# Swapping residues in a minibinder against a YtkA-like domain

The binder covers a patch built largely from loops on a YtkA-like domain-containing protein from Pseudomonadota. At its centre, two glycines leave the target's backbone accessible beside a bulky tryptophan. A helix offers a leucine nearby, and charged residues border the site.

Target sequence: MMKPCNRVFAALALLALAAPGWTQAVVEDAPMLRLECGGIGLEESERMRAEIDMHALTVFFSTTAGGWVTDVETRVDEPLSGQRVEASCGPIGQADVPAPGRYRISASYAGARQEHWVDLVPQGGARLSLRWQE

Starting binder, 64 residues: MKYTPYEIELGNGDRFVVEIDEDNPDDFSVVKSLNSSLSPEQIKKILKSFKKKKQYFLLLKRRV

Predicted starting complex, target first:
């Protein structure tokens, strides 16, 4: 009589399927509110105009007679977050925003102040032309 | 002195071709209008007024 070896029982391993799935939402870092000012020379003006669609907003500063101006005290703020940036701008200013929202643009030239509310999105390529009466 | 032609734009959107002395930018002449009915003399008077006001015309590109 042949003596059979023991049965091969490697197969009673129950698959322990209780491993929790970790899904992690990747939170993309939001850029801070930023304001770059310039555009005086040909190279800088060409660059800033070529980059309009890479920024949330590009602002142009002039008078009604057609002169481009500098020394424009410019502020961009987002009231819900309390973020703000300020700089002396002109003839061109470019802003980046961290999120879609409603932003306030304040600009003062030669003692005359303007305030504009705009809806912006990151890299939305918005344009704003601010003019002062001369 | 070397005169270099530029296309320029004013804040109202008017565009012109001007020739500028690179060594003395106050020495310029208006060559033609691209989209305005003003005469070259009227345009030059306007452009010269910008210096007194500390205002600028915007260079768009160098022309050949």
């Amino acid at each position: 009589m042949m003596k059979p070896c023991n049965r091969v029982f490697a197969a009673l391993a129950l698959l322990a399927l209780a491993a929790p799935g970790w899904t992690q939402a990747v939170v993309e870092d939001a850029p801070m509110l930023r304001l770059e000012c310039g555009g005086i020379g040909l190279e800088e003006s060409e660059r800033m105009r070529a980059e309009i669609d890479m920024h949330a907003l590009t602002v142009f500063f002039s008078t009604t007679a057609g002169g481009w101006v500098t020394d424009v005290e410019t502020r961009v703020d987002e009231p819900l977050s309390g973020q703000r940036v300020e700089a002396s701008c002109g003839p061109i200013g470019q802003a980046d925003v961290p999120a879609p929202g409603r932003y306030r643009i304040s600009a003062s030239y030669a003692g005359a102040r303007q305030e504009h509310w705009v809806d912006l999105v990151p890299q939305g390529g918005a344009r704003l032309s601010l003019r002062w009466q001369e | 002195m070397k005169y270099t032609p530029y296309e320029i734009e004013l804040g109202n959107g008017d565009r012109f071709v001007v020739e500028i002395d690179e060594d003395n930018p106050d020495d310029f002449s208006v060559v033609k209008s691209l989209n305005s009915s003003l005469s070259p003399e009227q345009i030059k008077k306007i452009l010269k007024s910008f210096k007194k006001k500390k205002q600028y015309f915007l260079l768009l590109k160098r022309r050949v």

On the target, the central loop runs from T64 to T70 and includes G66, G67 and W68. The helix carries L42, S45, E46 and R49, while R131 and E134 lie near the chain's end.

All structures here are computed, and each verdict on binding is a prediction from the modelled interface rather than a measurement. Each mutant is made from the best design so far, and its swaps carry forward only if it does better.

## Mutant 1: N12K + L58G

Binder loop residue N12 grazes target G66 and R131, while L58, in another loop, rests against target W68. With N12K + L58G, is predicted binding tightened or loosened?

Result: Loosened, by the look of it. The mutant has no reliable placement on the target, so its contacts are unknown. Glycine removes a nonpolar side chain and adds flexibility, and lysine may be repelled by target R131. Either could be responsible.

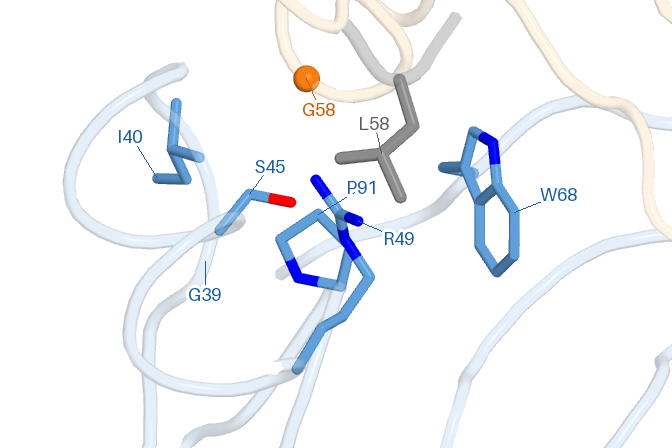
L58G overlaid on the earlier pose, with the old side chain gray, the new residue orange, and target residues including S45, W68 and P91 blue. Dashes in these pictures mark polar contacts in a single prediction; only those that persist from model to model count as bonds in the text.

## Mutant 2: K53N + Q55F

K53, on the binder's helix, forms a salt bridge with target E134. Binder Q55 hydrogen-bonds to the same glutamate and lies against target G67 and V69. Which direction does predicted binding move with K53N + Q55F?

Result: Downward. No dependable pose emerges. Asparagine has no charge and the phenylalanine ring cannot replace glutamine's hydrogen bond, so the pair probably weakens the polar links to target E134.

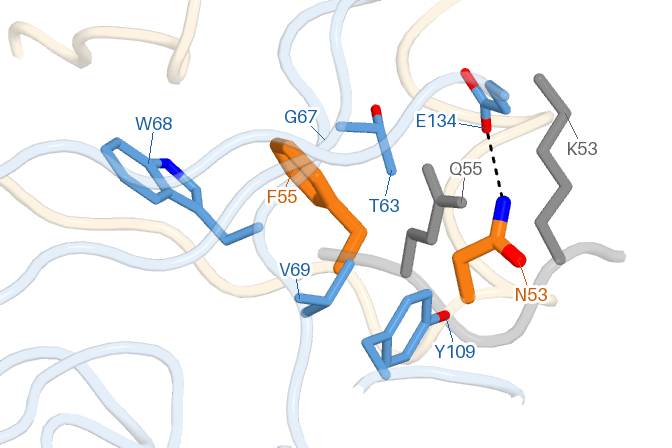
K53N + Q55F near target G67, V69, Y109 and E134.

## Mutant 3: Q55K + Y56F

Binder Q55 contacts target G67, V69 and E134. Its loop neighbour Y56 pairs backbones with target W68 and leans on target W68 and T70. I need a binder predicted to be at least as good as the best design so far. Does Q55K + Y56F clear that bar?

Result: No, it is predicted to fall short, and its placement is uncertain. Phenylalanine keeps the ring and could keep the backbone bond, so the cost may lie in the lost hydroxyl, the replaced glutamine, or both.

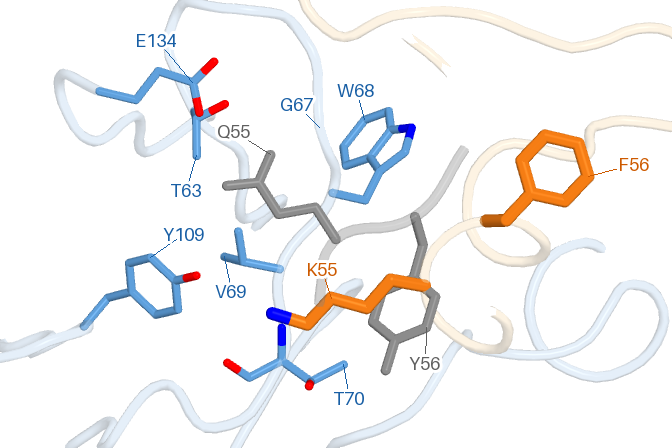
Q55K + Y56F overlaid on the earlier pose, near target W68, V69, T70 and E134.

## Mutant 4: Q55K + Y56D

These swaps again replace binder Q55 and Y56, which together cover target G67 through T70. True or false: with Q55K + Y56D, the binder is no longer expected to bind as well as the best design so far.

Result: True, it is expected to bind less well. No convincing complex forms in the model. Aspartate puts a small charged group where a ring meets target W68, a plausible penalty, though the lysine may contribute.

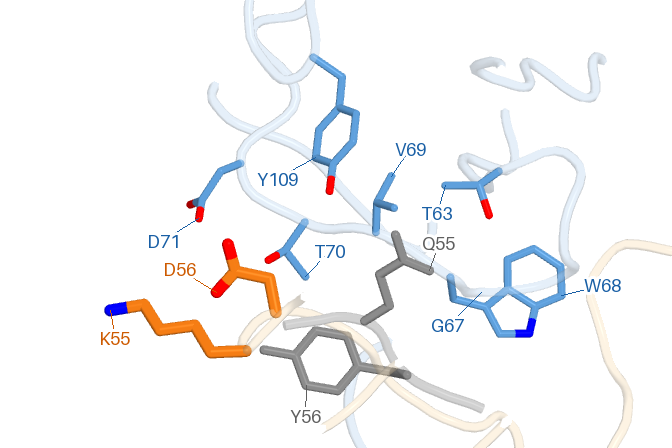
Q55K + Y56D overlaid on the earlier pose, near target W68, T70 and D71.

## Mutant 5: F57M + L59E

In the same binder loop, F57 only brushes target W68, while L59 sits against target L42. Is predicted binding gained or reduced with F57M + L59E?

Result: Reduced. The new contacts cannot be assigned. Charged glutamate is probably a poor partner for the target's leucine, but its effect is not separated from that of the methionine.

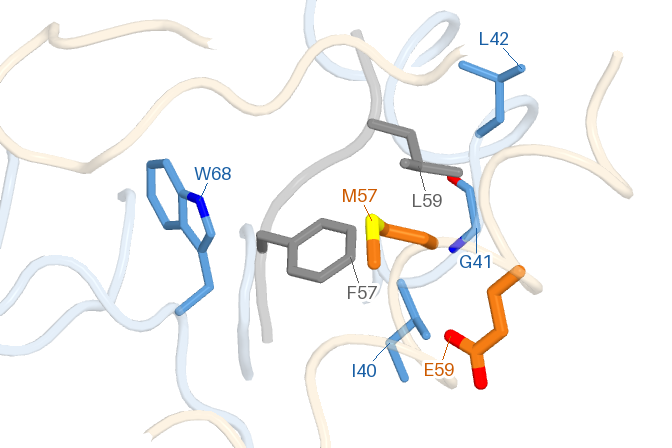
F57M + L59E overlaid on the earlier pose, near target I40, L42 and W68.

## Mutant 6: K54G + Y56D

Binder loop residue K54 has no lasting contact with the target, whereas Y56 lies against target W68 and T70. After K54G + Y56D, how well is this binder expected to bind?

Result: Probably less well than before. Its pose is unresolved. Y56D now accompanies a decline with two different partners, which casts suspicion on losing the ring, although glycine could also slacken the loop.

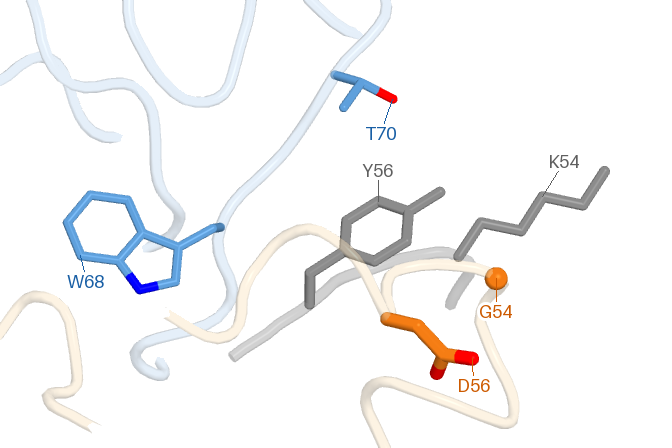
K54G + Y56D overlaid on the earlier pose, near target W68 and T70.

## Mutant 7: Y56L + F57Y

Binder Y56 meets target W68 through both backbone and side chain, while binder F57 hardly reaches it. With Y56L + F57Y, is modelled binding tightened or loosened?

Result: Loosened, it appears, with no trustworthy pose. Leucine is nonpolar but may not reproduce the fit of a flat ring. The hydroxyl added at binder position 57 is another possible cause.

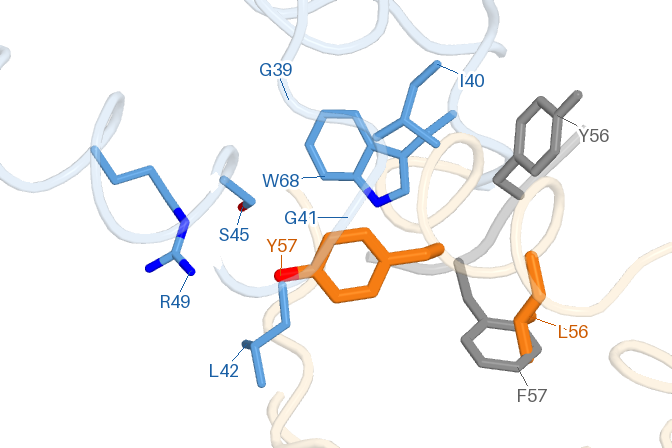
Y56L + F57Y overlaid on the earlier pose, near target L42, S45, R49 and W68.

## Mutant 8: Q55P + L58P

Binder Q55 touches target G67, V69 and E134, and binder L58 touches target W68. Which way does predicted binding move with Q55P + L58P?

Result: Downward. The model cannot place this mutant with confidence. Proline restricts the backbone, so one on each side of binder Y56 may distort the segment that pairs with the target.

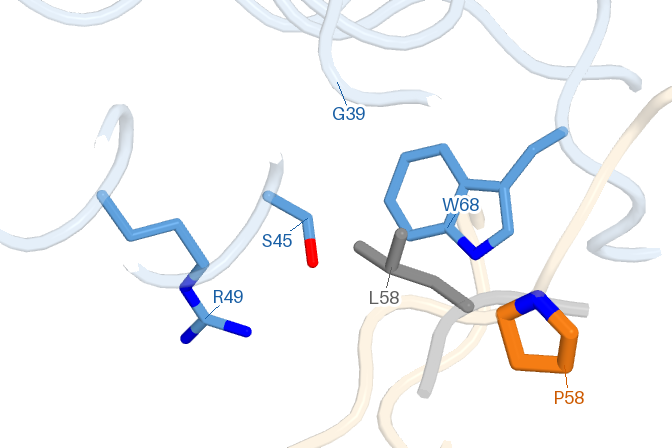
L58P near target G39, S45, R49 and W68.

## Mutant 9: E9R + F57Y

E9, on the binder's first strand, makes a backbone hydrogen bond to target W68, which binder F57 skims. I need predicted binding at least equal to that of the best design so far. Does E9R + F57Y deliver it?

Result: No, it falls short, and the starting design stays in place. There is no reliable pose, and the old contacts do not explain the decline, since arginine could make the same backbone bond.

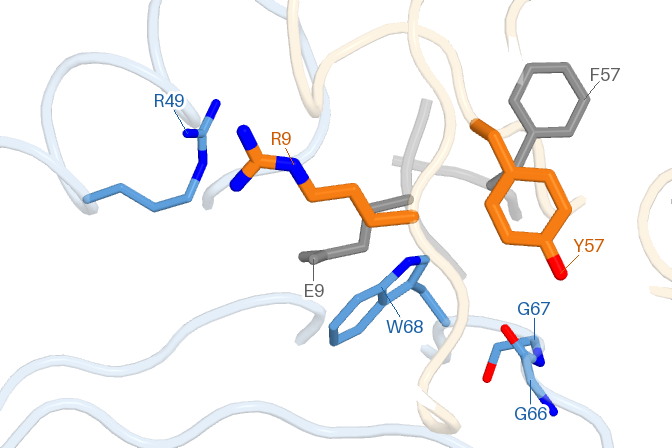
E9R + F57Y overlaid on the earlier pose, near target R49, G66, G67 and W68.

## Mutant 10: L60S + K61R

Near the binder's end, L60 and K61 make only glancing contact with target L42 and E46, and L60 also with target R49. True or false: with L60S + K61R, predicted binding drops below that of the best design so far.

Result: False; it is predicted to bind far better, and both swaps carry forward. Binder R61 settles against target L42, while S60 lightly touches target L42 and R49. Farther away, binder G11 gains a backbone hydrogen bond to target S62, and binder N12 bonds to the backbone of target T64 and A65.

Arginine can lay its long side chain along a leucine, and serine suits a partly exposed position. Together they may let the whole binder seat better, but neither can be credited alone.

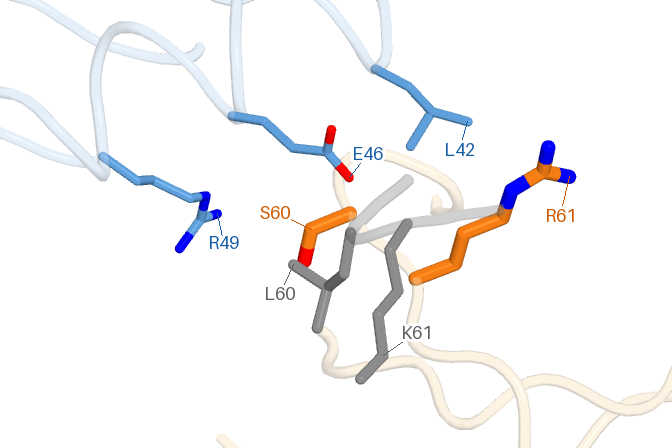
L60S + K61R near target L42, E46 and R49.

## Mutant 11: L59K + R61Y

Binder L59 now nestles against target W68 and P91, with a backbone hydrogen bond to target S45. Binder R61 lies on target L42. Is computed binding gained or reduced with L59K + R61Y?

Result: Reduced, and by a lot. No clear pose remains. Lysine probably pays a price for bringing charge between nonpolar rings, and tyrosine may be a poor substitute for the arginine.

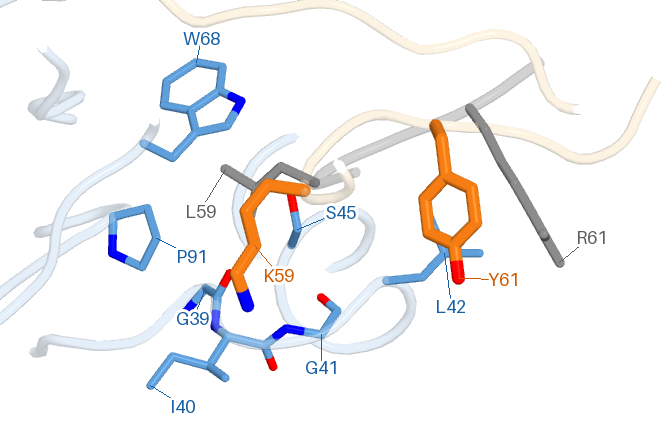
L59K + R61Y near target L42, S45, W68 and P91.

## Mutant 12: L59Y + R61L

The same binder positions change: L59, beside target S45, W68 and P91, and R61, beside target L42. After L59Y + R61L, how well is the binder predicted to bind?

Result: Probably much less well than before. Binder L61 still meets target L42, but Y59 keeps only target P91. Binder N12 gains contact with target A65 yet loses its bond to target T64, and binder K53 no longer presses against target E134. Tyrosine may be too bulky for the leucine's place, though the lost arginine could also shift the binder.

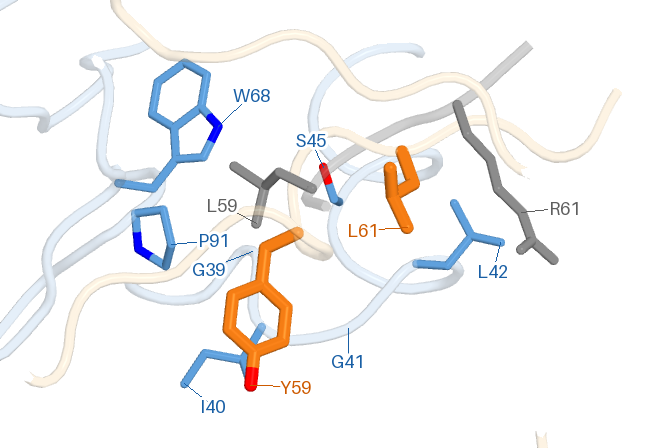
L59Y + R61L near target L42, S45, W68 and P91.

## Mutant 13: L10M + F50S

L10, on the binder's first strand, covers target G66, and F50, on its helix, covers target A65, G66 and G67. With L10M + F50S, is predicted binding tightened or loosened?

Result: Greatly loosened, by the look of it, with no credible placement. Serine cannot cover exposed backbone as a broad ring does, and either swap might disturb the binder's own core.

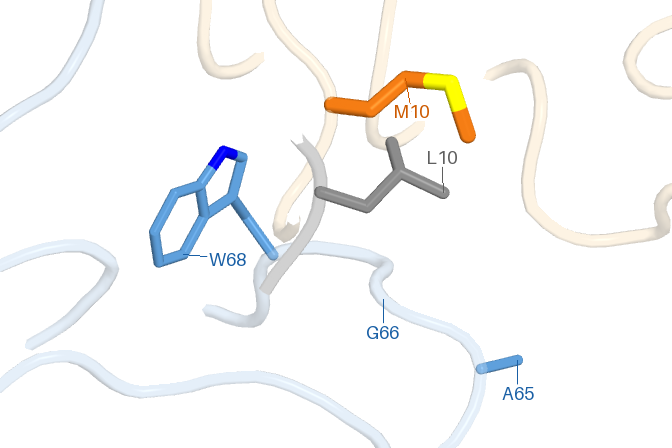
L10M near target A65, G66 and W68.

## Mutant 14: E22D + P25D

E22 and P25 sit in a binder loop, and neither keeps up any contact with the target. Which direction does computed binding move with E22D + P25D?

Result: Upward, so both swaps join L60S + K61R. Neither aspartate contacts the target steadily, although binder L59 now also reaches target I92. An indirect change in the binder's shape is possible, but the contacts do not establish a cause.

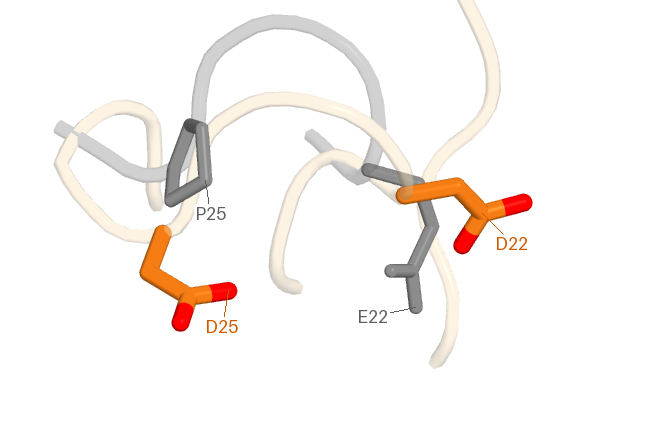
E22D + P25D, with no target residue close enough to be drawn.

## Mutant 15: L10V + L59H

Binder L10 rests on target G66, while binder L59 fits among target S45, W68, P91 and I92. I need a binder predicted at least to match the best design so far. Does L10V + L59H clear that bar?

Result: No, it is predicted to fall far short, and its pose is unsettled. The more polar histidine may suit this largely nonpolar niche poorly, and the shorter valine may not reach the target's glycine.

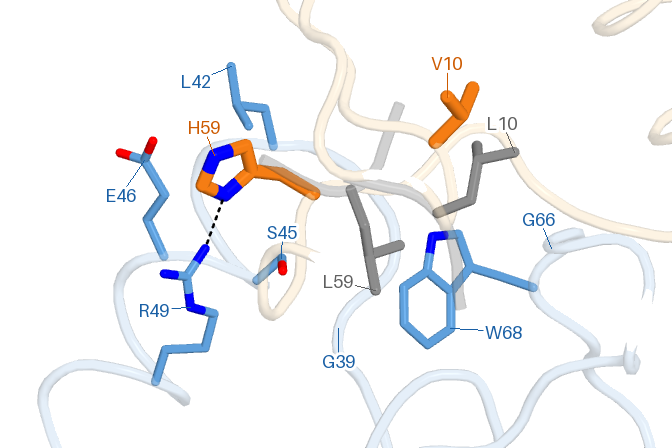
L10V + L59H near target L42, S45, G66 and W68.

## Mutant 16: E9Q + L10I

On the binder's first strand, E9 now only grazes target W68, while L10 lies against target G66. True or false: with E9Q + L10I, the binder is no longer predicted to bind as well as the best design so far.

Result: True, it is predicted to bind far less well. Both swaps are conservative, yet no dependable pose survives. Isoleucine branches closer to the backbone than leucine and may fit poorly, though the lost charge could matter too.

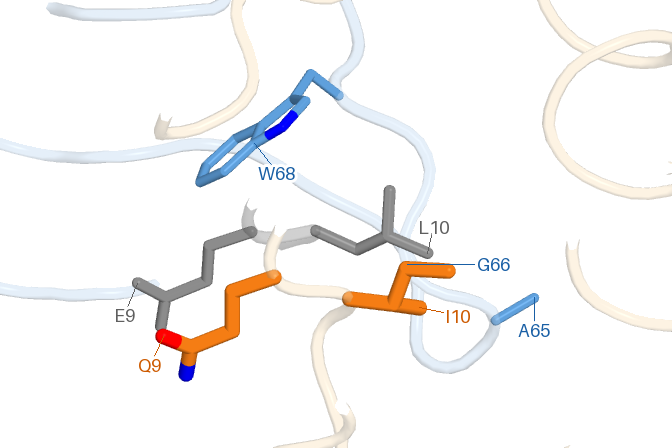
E9Q + L10I overlaid on the earlier pose, near target A65, G66 and W68.

## Mutant 17: L58F + R61S

In the best design so far, binder L58 and R61 both lean on target L42. Is predicted binding gained or reduced with L58F + R61S?

Result: Sharply reduced. Binder F58 lies against target T70 instead, and S61 has no lasting contact. Binder E9 regains its backbone bond to target W68, but G11 loses its bond to target S62, and N12 lets go of target T64. Giving up these contacts with target L42 seems to let the binder slip.

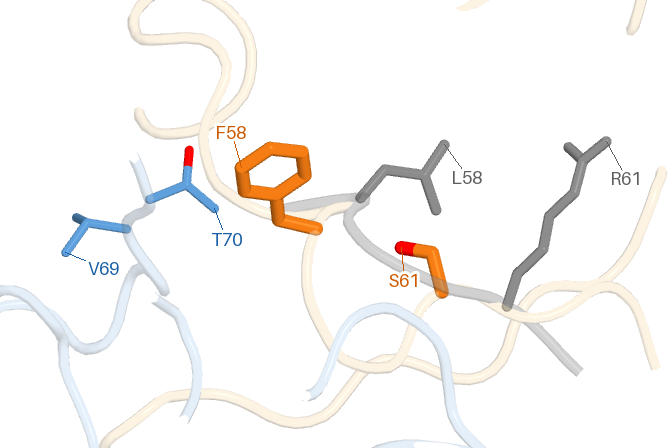
L58F + R61S near target V69 and T70, with the old binder overlaid on the new pose.

## Mutant 18: G11F + L58V

Binder loop residue G11 uses its backbone to hydrogen-bond with target S62, G66 and R131. Binder L58 touches target L42. After G11F + L58V, how well is this binder expected to bind?

Result: Probably far less well than before. The model finds no secure placement. A large ring likely blocks the close approach that glycine allows, and valine may also fall short of target L42.

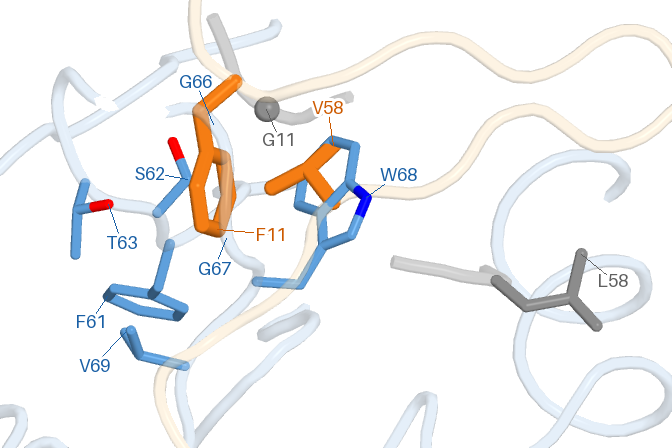
G11F + L58V overlaid on the earlier pose, near target S62, G66, G67 and W68.

## The final design: E22D + P25D + L60S + K61R

The best design overall is mutant 14, which has a confidently modelled interface and is predicted to bind far better than the start.

Final sequence: MKYTPYEIELGNGDRFVVEIDDDNDDDFSVVKSLNSSLSPEQIKKILKSFKKKKQYFLLSRRRV

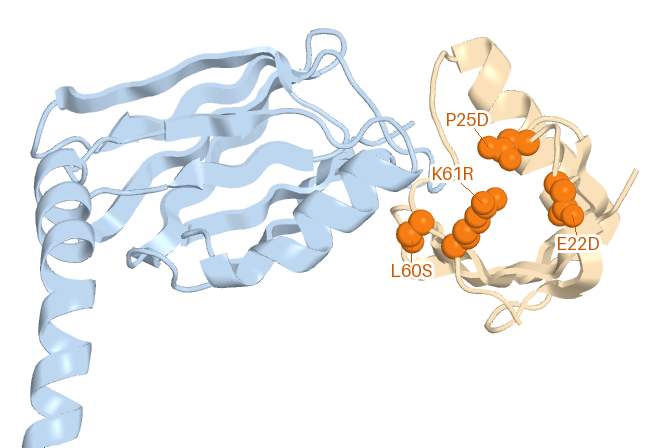
The whole final complex, with the target pale blue, the binder pale orange, and the side chains from E22D + P25D + L60S + K61R as orange spheres.

## What this target wants from a binder

Because every mutant carries two swaps, preferences at single positions are inferences. Along the target's central loop, the predictions favor close backbone contact under nonpolar cover. On the binder, that means a tiny G11, a hydrogen-bonding N12, L10 and aromatic F50 over the target's glycines, and Y56 against target W68 and T70. They also favor keeping binder Q55 beside target G67 and V69, and positive K53 opposite target E134.

Toward the target's helix, the predictions favor binder L59 among target S45, W68, P91 and I92. Binder L58 and the long R61 lie against target L42, with a small serine at binder position 60. Aspartates at binder positions 22 and 25 are favored as a pair, for unclear reasons.

The predictions argue against bulk at binder position 11, charges or rings at 59, loss of the rings at 50 and 56, and glycine or proline in the loop from 54 to 58. Even mild replacements for binder L10 appear only in mutants predicted to bind far less well.